# Editing a minibinder against a Pseudomonas DUF2158 protein

The starting design was a 92-residue helical minibinder against a DUF2158 domain-containing protein from Pseudomonas. All structures and binding outcomes here were computed, not measured.

Target sequence: MNRKFKKGDVVTFVKGQVVRKSKSGKVVNDGQQMTVGDPGPINLGGHVGAVHLPDNFVDMVGCTWTDTNGKRALAKFLESELHLSSV

Starting binder: SFFDNPGEELEPEEFRSFLRRALRGDEVAAQILYKQMAVRMDKLKREGASLGERRRVKREFMGIVARLRRIHRSPMAEEHARIVRRALREFV

Modelled complex:
Amino acid sequence: MNRKFKKGDVVTFVKGQVVRKSKSGKVVNDGQQMTVGDPGPINLGGHVGAVHLPDNFVDMVGCTWTDTNGKRALAKFLESELHLSSV
Amino acid sequence: SFFDNPGEELEPEEFRSFLRRALRGDEVAAQILYKQMAVRMDKLKREGASLGERRRVKREFMGIVARLRRIHRSPMAEEHARIVRRALREFV
């Protein structure tokens, strides 16, 4: 199974029609560079109260970066929202 | 938020954004919305939401499920739709 990204990749957020926010609630702007920490896939399944959703592994990745306040930020993104950064 | 922990609610603007993507055929967006409907129902039950609020949410979510089912017909999507619809019937 080939993942689109691996841990340590530097990626760029490509703004689409979906609003994205960091863990601290700040809007993630188009062109934000980030580092892949969790290459996924991410499991959306599990229990929510009395509801049991079956395992459901989706093409999302966890990324980190340093925000404008100098703090470490974290969010998960769809693979389709990211591309490898030119370095 | 959901982007930190999938068990947390999306903000209303984020939910609407995913709904637009799901209605255009994005199955991952649809799967996120099914999860989010379950999260919202559980939160409202834990918080003791009124019958009026529960009825309003059930009506809204049943409408969304119906629209998503017409577009997302994979076995996984159908299973999620059935599970969420059953939960909505029991929500009120």

The binder's helices 2 and 4 lay along the target loop running from L44 to V58. Helix 1 met a second target loop around V18 to R20, and the binder's N-terminal tail reached target L44, M60 and K76. This was the first working design.

## Mutant 1: K35E+A38N

In helix 2, K35 hydrogen-bonded to the backbone of target L44 and lay against target V48 and L53, while A38 touched target V48 and V51. The mutant was predicted to bind far more weakly than the working design and was dropped. It could not be placed reliably on the target. Glutamate cannot replace lysine as a hydrogen-bond donor, and asparagine adds polar bulk beside two valines, so either could have been responsible.

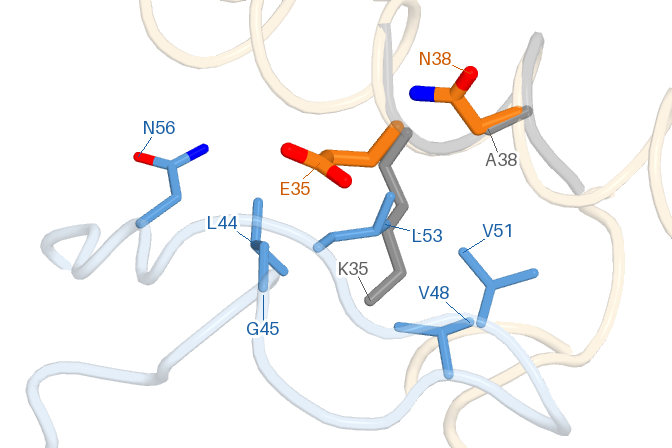
K35E+A38N near target L44, V48, V51 and L53, with old side chains gray, new ones orange and target residues blue. Throughout, dashed lines are the polar contacts of just the one model drawn; a bond that most other predictions lack is treated as absent in the text.

## Mutant 2: D4A+E79R

D4, in the tail, touched target K23, and E79, in helix 4, rested on target P54. When the pair was modeled, the complex was essentially unaffected, and neither edit was kept. A4 grazed target K76, and R79 still rested on the proline. That contact probably relied on the side chain's aliphatic stem rather than its charge.

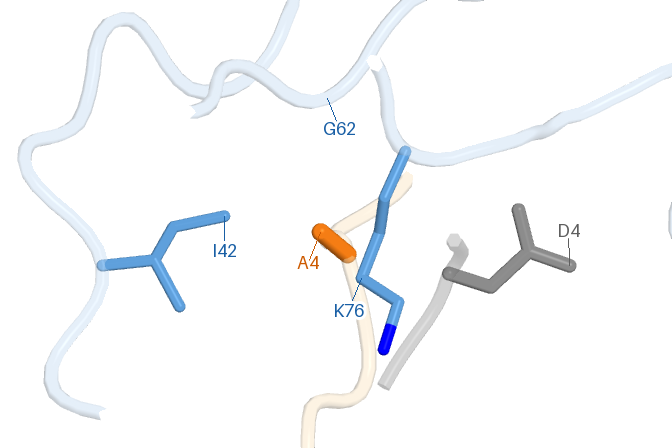
D4A near target I42, G62 and K76, with the old binder superposed on the new pose.

## Mutant 3: F3V

F3 contacted target R20, M60 and K76 and shared a backbone hydrogen bond with the last. In predicted binding, F3V was an improvement, and it became the working design. V3 made no persistent contact, but binder F2 picked up target D38 and G62, and binder E14 reached target R20. Binder R21 lost its salt bridge to target E81. Removing the ring may have let the tail and helix 1 settle more favorably.

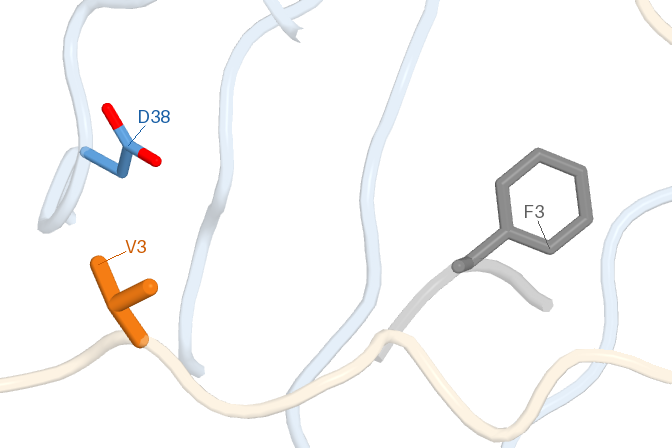
F3V near target D38, with the old binder superposed on the new pose.

## Mutant 4: Q31L+M76N

Both old residues met target N56, Q31 from helix 2 through a hydrogen bond and M76 from helix 4 through packing. The edits produced looser predicted binding and were discarded. L31 only brushed target L44 and N56, while N76 gained a hydrogen bond to that asparagine. Helix 1 lost contacts, including the salt bridge from binder E14 to target R20. The cost may have come from this wider disturbance, which could not be assigned to either edit.

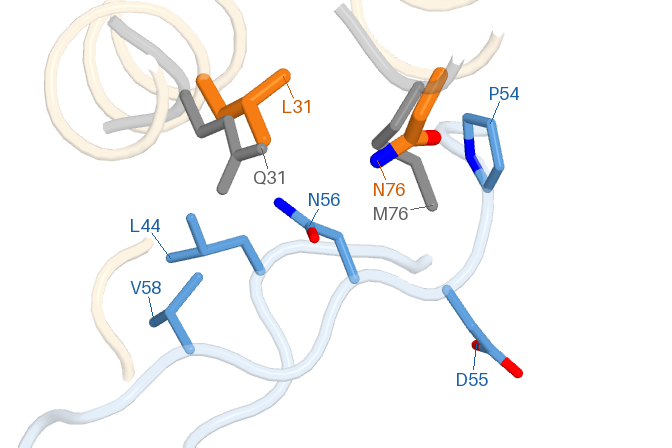
Q31L+M76N near target L44, P54, D55, N56 and V58.

## Mutant 5: V3G+V28I

V3 had no lasting partner, and V28, in helix 2, sat against target V58 and L78. Following these edits, the modeled complex showed improved binding, and both were carried forward. G3 remained unengaged, I28 kept the same partners, and binder R24 gained a hydrogen bond to target Q17. Isoleucine may have filled the hydrophobic patch better, or glycine may have freed the tail.

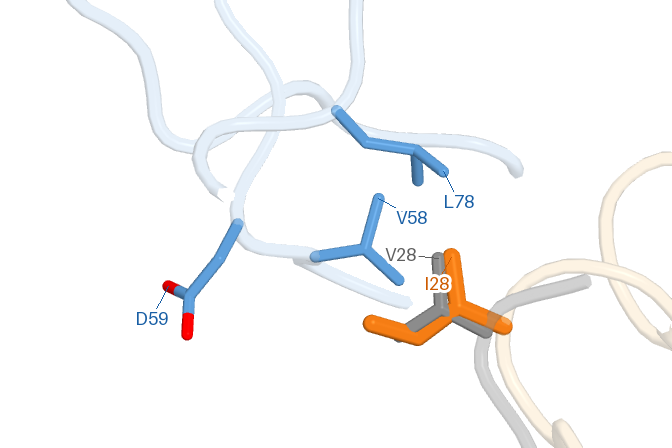
V28I near target V58, D59 and L78.

## Mutant 6: E11M+E14L

E11, just before helix 1, touched target K21. E14 formed a salt bridge with target R20 and a hydrogen bond to the backbone of target K21. This mutant was expected to bind far more weakly and was rejected. Both new side chains hardly reached the target, and binder E13 and S17 lost contacts with target V18 and V19. Replacing two acids with hydrophobic residues probably released helix 1 from this basic loop.

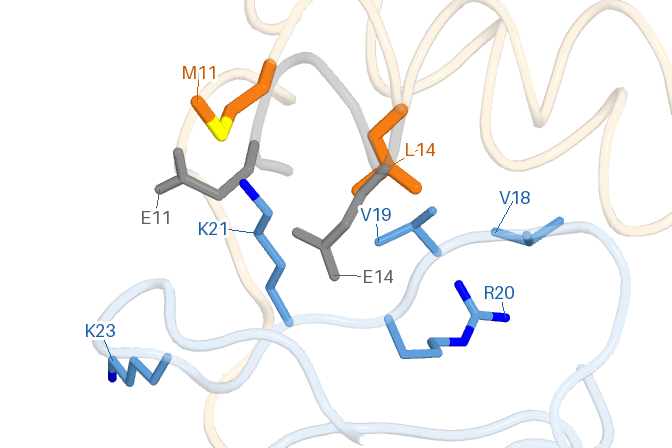
E11M+E14L near target V18, V19, R20, K21 and K23.

## Mutant 7: V84I

V84, in helix 4, just reached target L53. With V84I modeled, the complex was about as stable as before, so valine stayed. I84 skimmed target V51 and L53, apparently too peripheral for an extra methylene to matter.

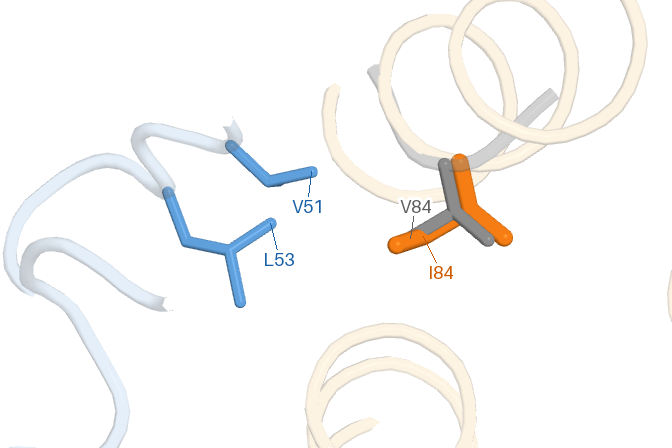
V84I near target V51 and L53.

## Mutant 8: Q31N+K35R

Q31 hydrogen-bonded to target N56, while K35 bonded to the backbone of target L44 and lay against target L44 and L53. For predicted binding the pair was a step forward, and it entered the working design. N31 gave up its hydrogen bond, but R35 bonded to the backbone of both target L44 and G45 and added contact with target V48. Binder F2 also gained target M60. Arginine's multiple donors and long stem suit a loop with exposed backbone and hydrophobic side chains, which plausibly explained the gain, although N31 may have contributed.

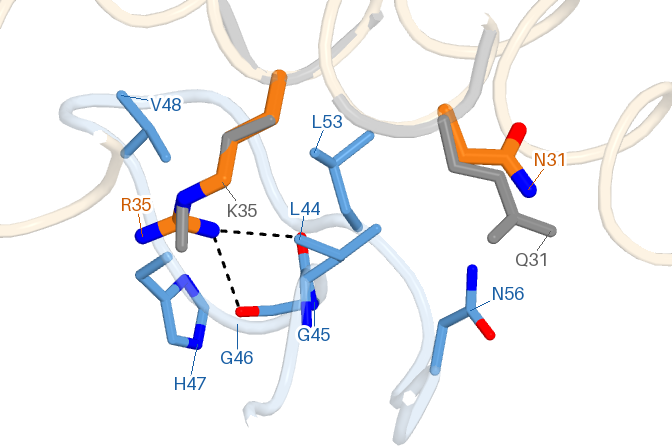
Q31N+K35R near target L44, G45, V48, L53 and N56.

## Mutant 9: R20I

Binder R20, in helix 1, made only glancing contact with target Q17. The edit gave equivalent predicted binding and was not retained. I20 was just as marginal, suggesting that the target asked little of this position.

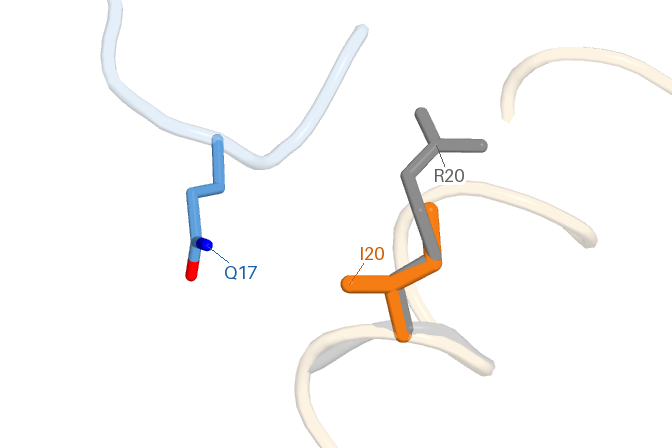
Binder R20I near target Q17.

## Mutant 10: E8D+E13L

E8, in the tail, grazed target K23. E13, in helix 1, touched target V19 and formed a salt bridge with target K21. After these edits, computed binding was severely impaired, and the working design stood. D8 found a salt bridge to target K76, but L13 disengaged, and binder F2 lost target M60 and K76. The new ion pair evidently did not make up for the losses in helix 1 and the tail.

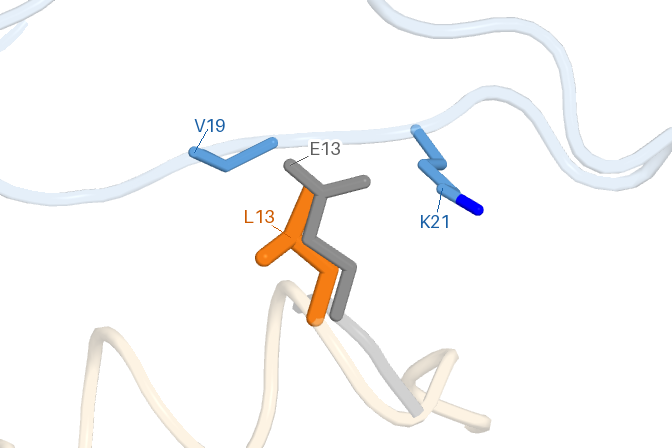
E13L near target V19 and K21.

## Mutant 11: D42E

D42, in helix 2, lay against target G49. The mutant was predicted to bind about as strongly as the working design, which kept its aspartate. E42 met the same glycine, and binder F2 lost target M60. The longer acid seemed to find nothing new to pair with.

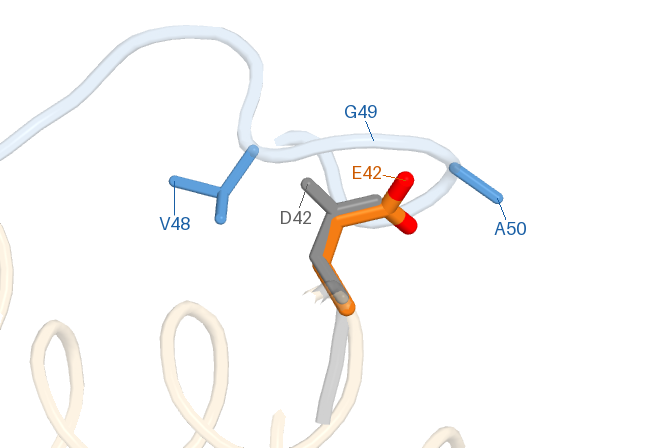
D42E near target V48, G49 and A50.

## Mutant 12: E8K+E13V

E8 again started at the fringe of target K23, and E13 against target V19 and K21. When these edits were modeled, the complex was strongly destabilized, and they were set aside. K8 made no persistent contact, while V13 touched both old partners but could form no salt bridge. Together with mutant 10, this suggested that position 13 needed its charge, although position 8 changed both times.

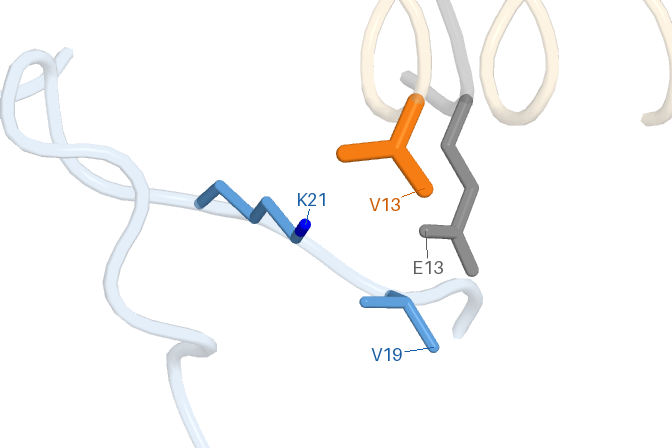
E13V near target V19 and K21.

## Mutant 13: G7N+R35K

G7, in the tail, had no stable partner, while R35 held the backbone of target L44 and G45. In predicted binding this was a step backward, and neither edit was adopted. N7 gained a hydrogen bond to the backbone of target H47, but K35 lost target G45 and V48. That supported a preference for arginine, though replacing the flexible glycine may have carried its own cost.

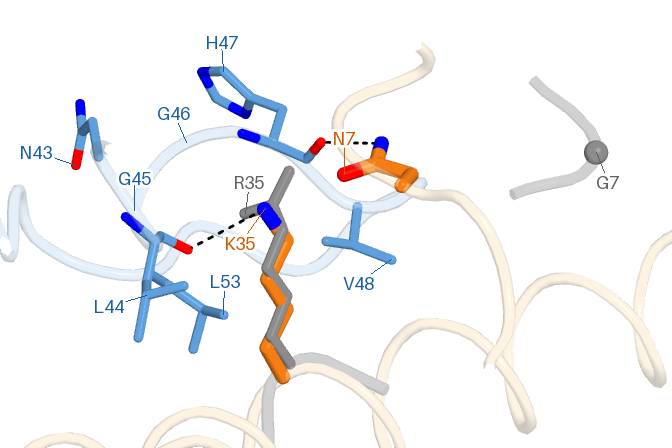
G7N+R35K near target L44, G45, H47, V48 and L53.

## Mutant 14: F18L+E79K

F18, in helix 1, lay against target V18 and R20, and E79 against target P54. The edits produced much looser modeled binding and were dropped. K79 kept the proline contact, but L18 fell out of reach. Binder E14 lost its salt bridge, and binder R21 came close to the like-charged target R20. Since a positive residue at 79 had been tolerated in mutant 2, the missing aromatic ring was the likelier cause.

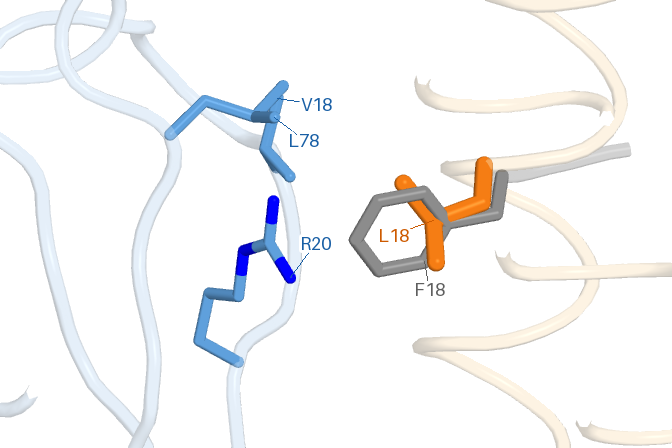
F18L near target V18, R20 and L78.

## Mutant 15: E14P+S17A

E14 paired with target R20 and bonded to the backbone of target K21. S17, a turn along helix 1, touched target V18 and bonded to the backbone of target V19. Following the edits, predicted binding was badly impaired, and the mutant was discarded. Neither new residue held a contact, the pose shifted, and binder F2 lost target M60 and K76. Removing both polar side chains probably unfastened the helix, and proline may also have distorted it.

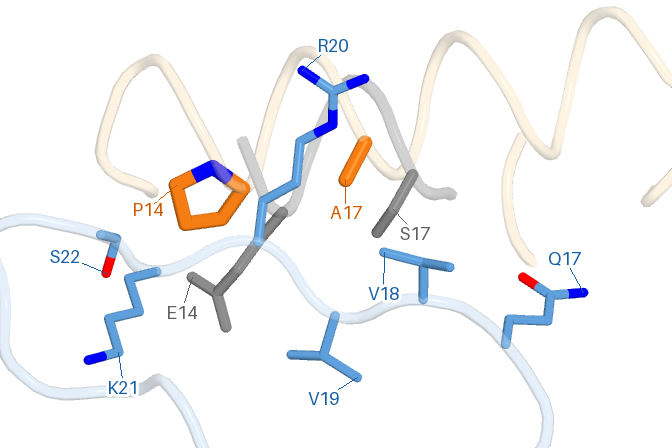
E14P+S17A near target Q17, V18, V19, R20, K21 and S22.

## Mutant 16: I32S+R35L

I32, in helix 2, sat against target L44 and M60, beside R35 and its backbone hydrogen bonds. This binder was expected to bind far more weakly, so the working design stayed. S32 scarcely reached target L44, and L35 touched target L44 and L53 without hydrogen bonding. Binder F2 shifted, and helix 1 lost contacts. The pair removed both hydrophobic bulk and polar anchoring, and either loss could have dominated.

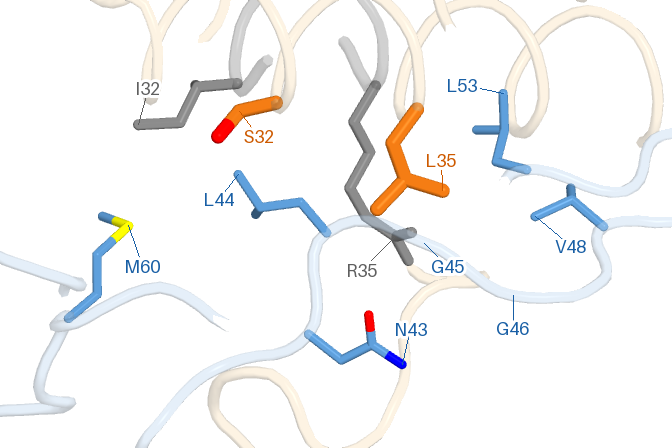
I32S+R35L near target L44, G45, V48, L53 and M60.

## Mutant 17: G3F+E60R

Neither G3 in the tail nor E60 in helix 3 had a lasting target contact. When both edits were modeled, the complex was essentially unaffected, and neither was kept. R60 stayed clear of the target. The restored F3 met target G37, D38 and T64, different partners from those at the start, while binder F2 lost target M60 and K76. The tail seemed to trade one set of contacts for another.

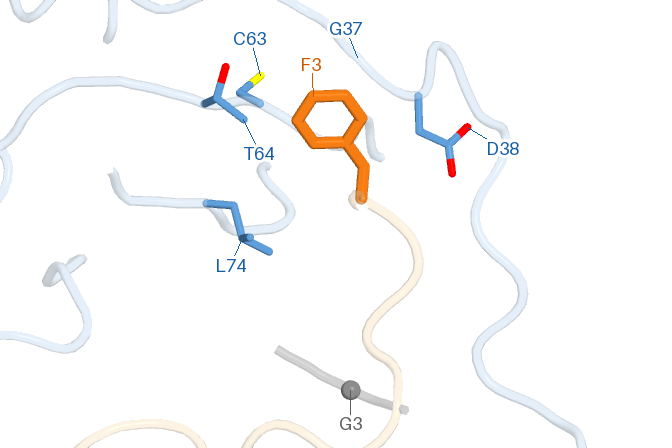
G3F near target G37, D38, C63, T64 and L74, with the old binder superposed on the new pose.

## The final design

The best design overall was mutant 8, which differed from the start by F3G+V28I+Q31N+K35R. It was predicted to bind far better than the starting design, with a confidently modeled interface.

Final binder: SFGDNPGEELEPEEFRSFLRRALRGDEIAANILYRQMAVRMDKLKREGASLGERRRVKREFMGIVARLRRIHRSPMAEEHARIVRRALREFV

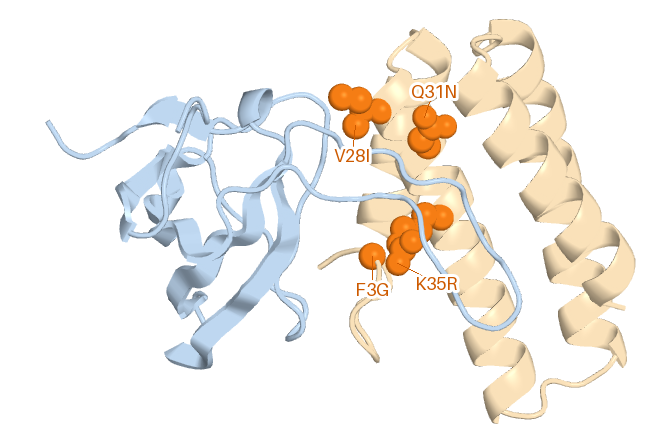
The final complex, with the target pale blue, the binder pale orange and side chains that differ from the start as orange spheres.

## What this target wants

Along the target loop from L44 to V58, the predictions favored hydrophobic packing combined with hydrogen bonds to the backbone. Binder R35 supplied both, supported by isoleucines at 28 and 32 and a small alanine at 38. Binder M76, H80 and I83 covered target L53, P54 and N56. Mutants with glutamate or leucine at 35 fared especially poorly, though always alongside a second edit.

At the basic target loop from V18 to K21, the predictions favored acids at binder positions 13 and 14, a hydroxyl at 17 and an aromatic ring at 18. Every mutant that replaced one of these lost heavily in predicted binding. These too were paired edits, so the evidence was firmer for the patch than for any one residue.

Binder F2 contacted target L44, M60 and K76, while position 3 needed no contact of its own. The edits at binder positions 20, 42 and 84 made little predicted difference. Above all, the predictions argued against replacing the acids of helix 1 with hydrophobic residues, or giving up established hydrogen bonds and salt bridges for a new contact in the tail.